Engineer: How does a nanobody grip a surface where charged side chains, which water solvates well, mingle with methionine and tyrosine? The target is a bacterial HTH merR-type domain-containing protein.

Target sequence: MKRLPLTTADILRKVGIPRHKLYYLEEMGYITPRLKPIGNVELRLFTQEDLQKITLLWKYLKEGFNHELAYEKTMKDLGRGKR

Starting nanobody, numbered sequentially: DVQLVESGGGSVQAGGSLRLSCAASGRDSSVNTMAWFRQAPGKEREFVVAIRLRGGRTSYADSVKGRFTISVDNAKDTVYLQMNSLKPEDTAVYYCAATAPFTRRESLYEYWGLGTQVTVSS

The two are predicted to dock like this:
């Protein structure tokens, strides 16, 4: 059985990132959860890779890096940095 | 991986218009931002405009506000730059670029086209 995707609630619980900080990451494109329509609303579904990325982003943000620097460091840690 | 191919460049008199296209091919689900940068001879490459593919939020350099308009095809495989009221100062090679975050920072852009020349004569 494939691993179940993570919801917003799962991300908030596991990472400890405040909700508005997570939404900003999504709004600005740092994180792109899959959107599953359920009736008239959309459910946000995150992968384990997304969890890893959000965890690193939040760590660097707490250390005082701005979002762009935190993203650059995160992607370098994950082996997907820009040359 | 994403490939970007620009088209629509050319020569025009000051006050004229051009429409640039950037066709994207390939796949990277993390990409949410497409942008145009430009580089005039002897100058550093500079930010022109970005659009967030989800939601359509835009950011324009002050020098092009009101004259340039970025837009996206419904399929989101092609981005356009409508350039009106062109000035000689707009002469440059225009590059399409793509990345995940909505940003003006050139260093965060992961994918780049080869560029298309725009020449505005007085």

Analyst: All structures and binding changes here are computed, and none is confirmed by measurement.

Engineer: The starting design is our baseline. In its CDR3, Glu106 and Ser107 graze target Lys82, and Ser107 also grazes Glu72. Should I expect E106T+S107D to boost binding?

Analyst: No, expect about the same. Thr106 has no steady partner, Asp107 sits near the target's like-charged Glu72, and binder Arg105 loses its salt bridge to Glu68. The baseline stays.

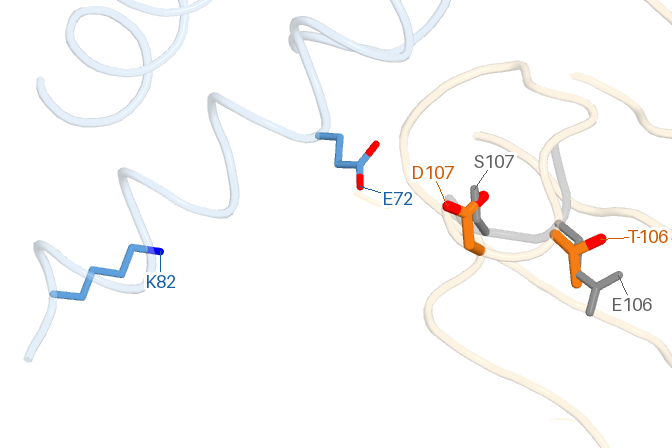
E106T+S107D near target Glu72 and Lys82, with old side chains gray, new ones orange and target residues blue. These views use one predicted model apiece and draw its polar contacts as dashes; the text counts only contacts that most of the models share.

Engineer: In CDR2, Arg52 hydrogen-bonds to the backbone of target Glu26 and Glu27. In CDR3, Leu108 rests against target Glu68 and Glu72. Is R52V+L108S stronger, weaker or unchanged?

Analyst: Much weaker, by prediction, with no reliable placement on the target. Losing hydrogen bonds and nonpolar packing together may be too much.

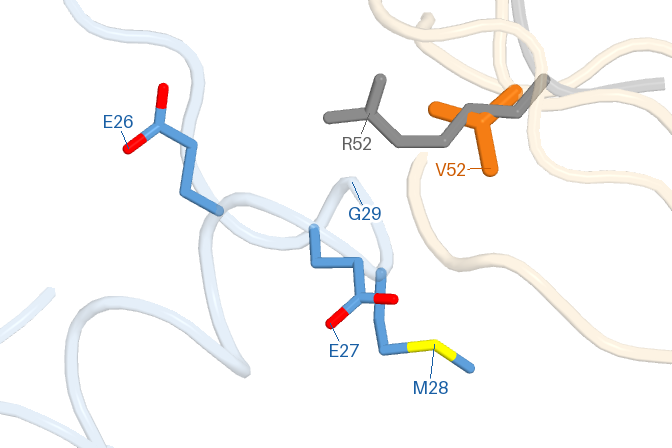
R52V beside target Glu26, Glu27, Met28 and Gly29.

Engineer: R57K+L108F changes that leucine and CDR2's Arg57, which salt-bridges target Glu27. Does it favour binding?

Analyst: The prediction disfavours it. Lys57 lies against target Met28 instead, and Phe108 against Glu68 and Tyr71. Binder Asp28 and Glu110 both lose salt bridges to target Arg80, so lost charge pairing may explain the decline.

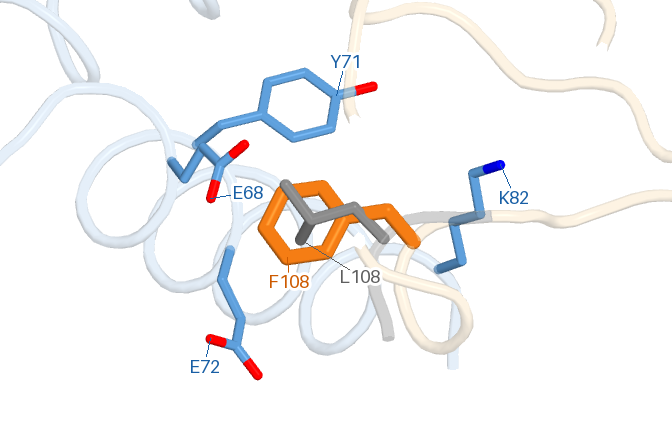
L108F with target Glu68, Tyr71, Glu72 and Lys82.

Engineer: Binder Tyr109, next to Leu108, only brushes target Lys82. Is L108P+Y109V harmful or helpful?

Analyst: Very harmful in the model, which finds no convincing complex. Proline restricts the backbone and might distort CDR3, though the lost tyrosine could also matter.

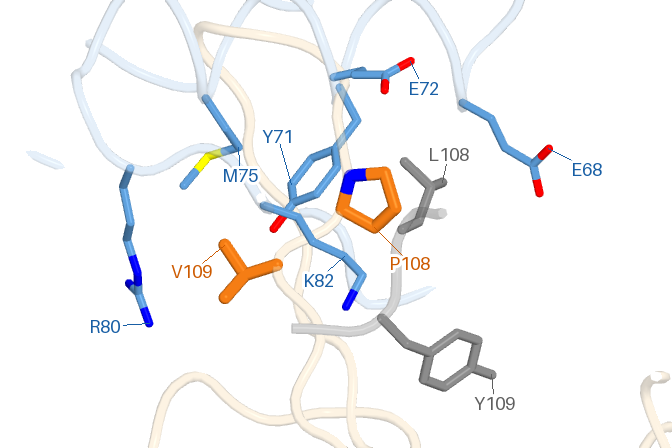
L108P+Y109V laid onto the baseline's pose, near target Glu68, Tyr71, Glu72, Met75, Arg80 and Lys82.

Engineer: CDR3's Arg105 lies along target Glu68 and salt-bridges it, while Arg57 pairs with target Glu27. Does R57K+R105Y make a better binder?

Analyst: No, a worse one is predicted. Tyr105 still touches Glu68 but has no charge to offer, and Lys57 merely skims target Met28. The binder also loses Arg54's bridge to Glu26 and Thr103's hydrogen bond to Glu68. These acidic patches seem to suit arginine.

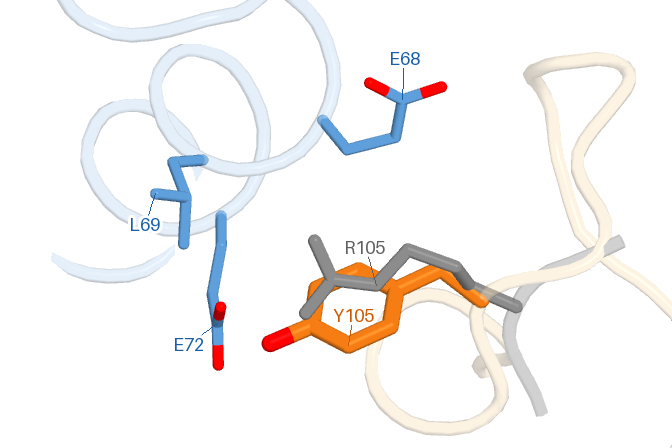
R105Y facing target Glu68, Leu69 and Glu72.

Engineer: CDR1's Ser29 hardly reaches target Thr32, and CDR2's Gly55 has no steady contact. How does S29F+G55R rank against the baseline?

Analyst: Above it in predicted binding, so this becomes the baseline. Phe29 covers target Thr32 and Arg34, and Arg55 salt-bridges Glu26 and Glu27, although binder Arg54 loses Glu26. Binder Asn32 now hydrogen-bonds to the backbone of target Gly29. Added surface burial and charge pairing could both contribute.

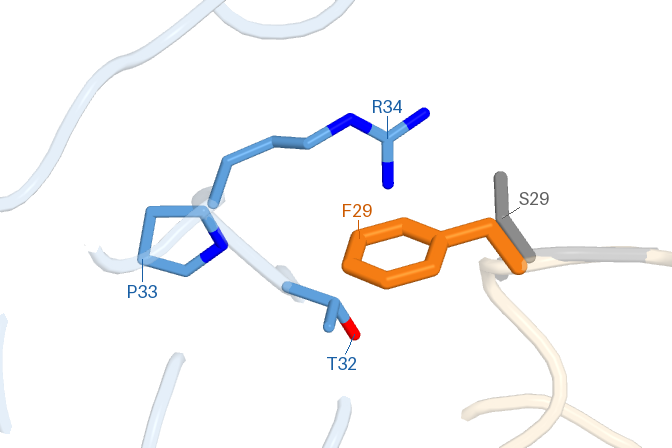
S29F beside target Thr32, Pro33 and Arg34.

Engineer: Binder Arg52 still bonds to the backbone of target Glu26 and Glu27, and Ser107 just reaches Glu72. Should I expect a boost from R52T+S107T?

Analyst: No, expect a decline. Neither threonine holds a contact, binder Phe29 leaves target Thr32, and Arg55 loses Glu26. The cost may come from contacts lost without replacement.

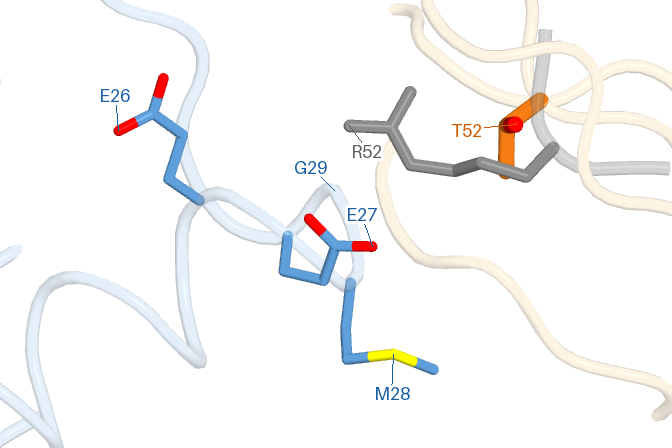
R52T near target Glu26, Glu27, Met28 and Gly29.

Engineer: CDR3's Pro101 nestles against target Tyr30 and Tyr71, and Arg105 now bridges both Glu68 and Glu72. Is P101S+R105K stronger, weaker or unchanged?

Analyst: Far weaker, as computed, with no dependable binding arrangement. Serine lacks proline's rigid, nonpolar ring, and lysine spans two carboxylates less readily than arginine. Either could be responsible.

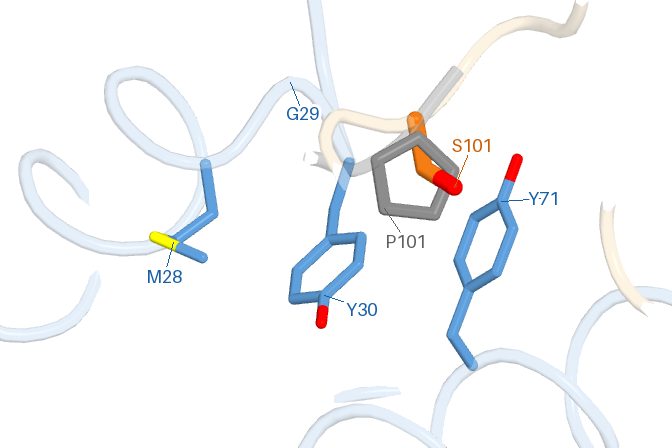
P101S with target Met28, Gly29, Tyr30 and Tyr71.

Engineer: Binder Phe29 covers target Thr32 and Arg34, Thr103 hydrogen-bonds to Glu68, and Arg104 grazes that glutamate. Does F29L+T103R+R104L favour binding?

Analyst: The model strongly disfavours it and cannot place the nanobody with confidence. Arginine may crowd the threonine's spot, but three simultaneous mutations obscure the cause.

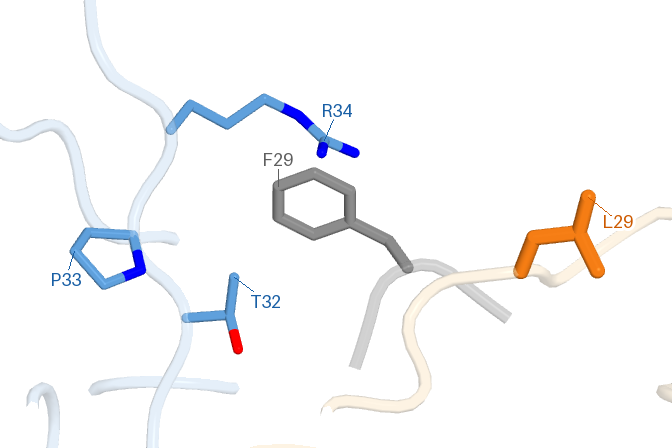
F29L laid onto the baseline's pose, by target Thr32, Pro33 and Arg34.

Engineer: Binder Ser30 skims target Gly29 and Thr32, while Arg55 pairs with Glu26 and Glu27. Is S30K+R55K harmful or helpful?

Analyst: Roughly neutral in the prediction, so the baseline stands. Lys30 gains a salt bridge to target Asp50, but Lys55 retains only Glu27. Binder Phe29 loses Arg34, and Asn32 loses Gly29. Gains and losses plausibly cancel.

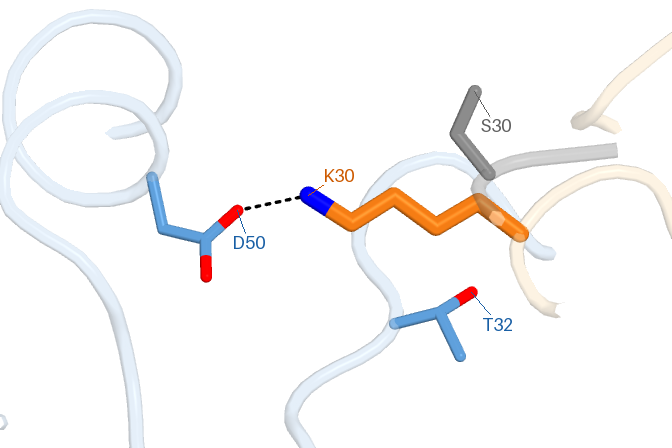
S30K with target Thr32 and Asp50.

Engineer: Binder Arg54 now has no stable partner, and CDR3's Ala100 lightly touches target Met28, Gly29 and Tyr71. Does R54L+A100E make a better binder?

Analyst: No, it is predicted to be worse. Leu54 also lacks a partner, yet Glu100 hydrogen-bonds to target Thr32 and Tyr71 and salt-bridges Lys53. The contacts don't explain this, though stripping water from a carboxylate can be costly.

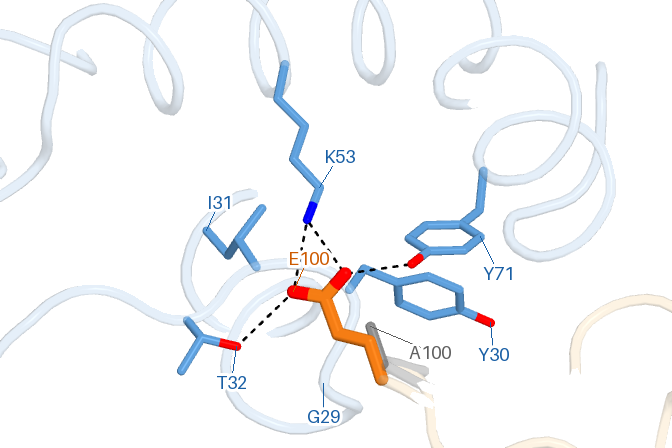
A100E among target Gly29, Tyr30, Ile31, Thr32, Lys53 and Tyr71.

Engineer: R52Y+L108R replaces the binder arginine at the Glu26 and Glu27 backbone, and the leucine against target Glu68 and Glu72. Where does it rank?

Analyst: Far below the baseline, with no trustworthy complex predicted. Arginine looks attractive beside glutamates, but leucine may be fitting against their nonpolar stems. Tyrosine's bulk is another suspect.

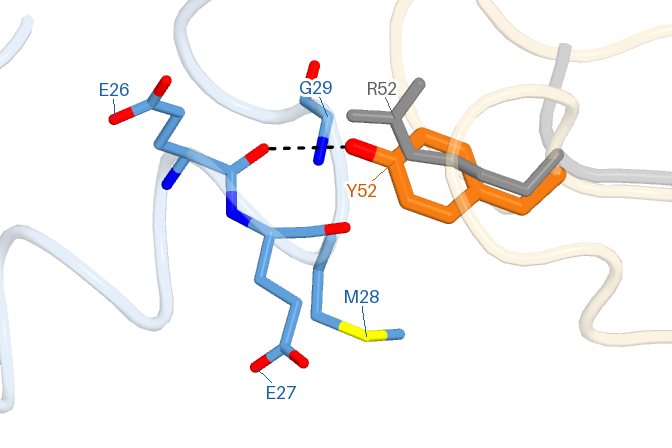
R52Y by target Glu26, Glu27, Met28 and Gly29.

Engineer: F29Y+R52H changes that same arginine and the binder ring over target Thr32 and Arg34. Should I expect a boost?

Analyst: No, expect little change, and keep the baseline. Tyr29 preserves the packing and hydrogen-bonds to the backbone of target Pro33, while His52 keeps the bond to Glu27. Binder Glu106 gains a bridge to target Arg83, but Arg55 loses both of its bridges, perhaps evening things out.

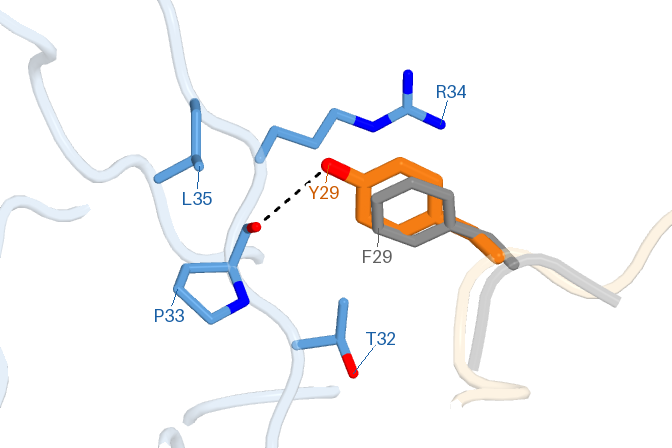
F29Y with target Thr32, Pro33, Arg34 and Leu35.

Engineer: CDR3's Phe102 presses against target Met28, and their backbones share a hydrogen bond. Arg52 retains its two backbone partners. Is R52N+F102W stronger, weaker or unchanged?

Analyst: Stronger by prediction, and it becomes the baseline. Trp102 keeps both Met28 interactions, and binder Leu108 adds target Tyr71. Asn52 has no steady contact, so the arginine was evidently replaceable. The larger ring may help, but the contacts give no clear explanation.

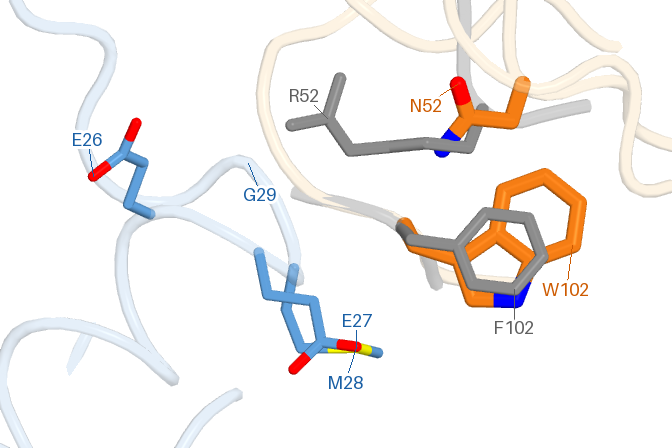
R52N+F102W near target Glu26, Glu27, Met28 and Gly29.

Engineer: Binder Ser30 brushes target Thr32, Asn52 is unpartnered, and Trp102 holds Met28. Does S30D+N52L+W102F favour binding?

Analyst: It does in the model, and we carry it forward. Leu52 joins the restored Phe102 against target Met28, giving methionine a second nonpolar neighbour. Asp30 salt-bridges target Lys53, despite lying near Asp50. These gains plausibly outweigh binder Arg105 losing its Glu68 bridge, though their shares are unknown.

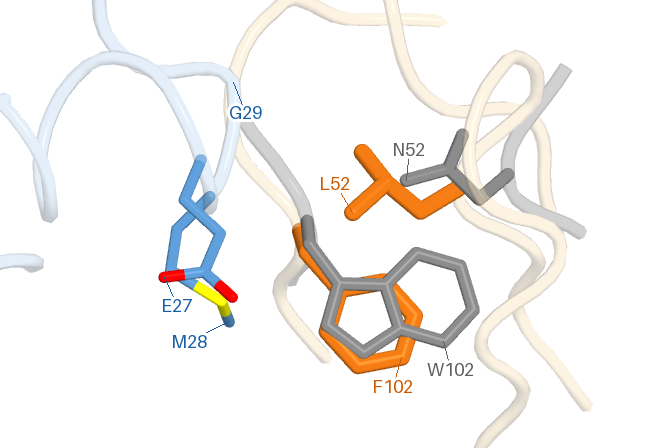
N52L+W102F around target Glu27, Met28 and Gly29.

Engineer: Binder Asp30 pairs with target Lys53, Ala100 skims Met28, Gly29 and Tyr71, and Arg104 skims Glu68. Is D30G+A100F+R104E harmful or helpful?

Analyst: Very harmful, as computed. Gly30 forfeits the bridge, Phe100 makes only glancing contacts, and Glu104 puts negative charge near target Glu68. Binder Arg105 trades its Glu72 bridge for Glu68, and Phe29 leaves Thr32. Poorer charge matching is a likely contributor.

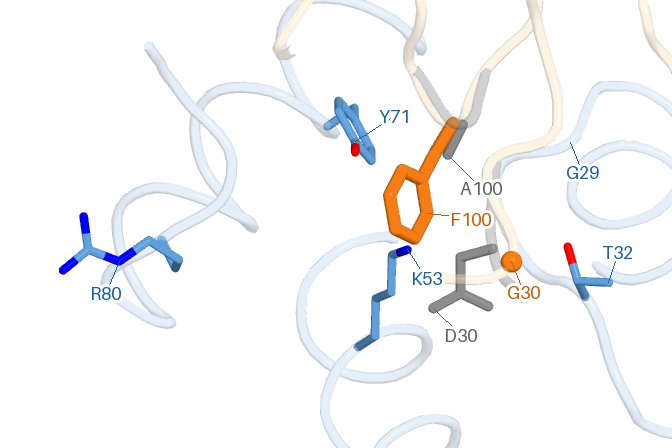
D30G+A100F with target Gly29, Thr32, Lys53, Tyr71 and Arg80.

Engineer: Which design comes out best?

Analyst: The one carrying S29F+S30D+R52L+G55R. It is predicted to bind far better than the start, with a confidently modelled interface.

Final sequence: DVQLVESGGGSVQAGGSLRLSCAASGRDFDVNTMAWFRQAPGKEREFVVAILLRRGRTSYADSVKGRFTISVDNAKDTVYLQMNSLKPEDTAVYYCAATAPFTRRESLYEYWGLGTQVTVSS

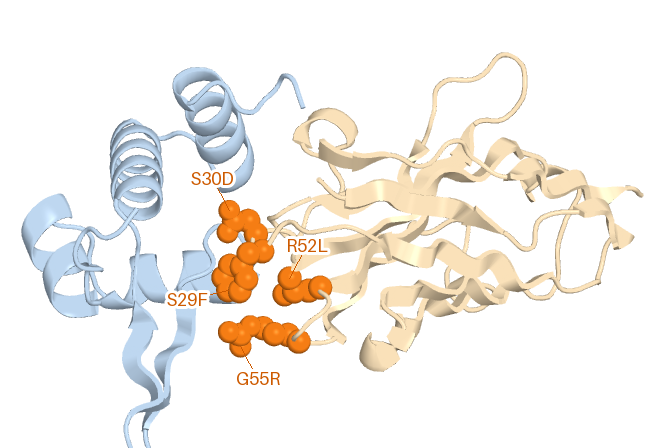
The final complex, with the target pale blue, the binder pale orange and side chains that differ from the start as orange spheres.

Engineer: So what does this target want from a binder?

Analyst: The predictions favour nonpolar packing supported by matched charges. On the binder, that means Leu52 and an aromatic residue at 102 against target Met28, Pro101 against Tyr30 and Tyr71, and Leu108 against Glu68, Tyr71 and Glu72. An aromatic ring at 29 covers target Thr32 and Arg34.

For polar contacts, they favour binder Thr103 at Glu68, Arg105 at Glu72, a basic residue at 55 near Glu27, and Asn32 at the Gly29 backbone. Binder Asp30, Asp1, and Asp28 with Glu110 meet target Lys53, Arg83 and Arg80, respectively.

Mutants that replace binder Pro101, Thr103, Arg105 or Leu108, enlarge Ala100, or put lysine at 57 all fare worse in the predictions. Those changes are best avoided, though each comes with other mutations, so individual blame remains uncertain.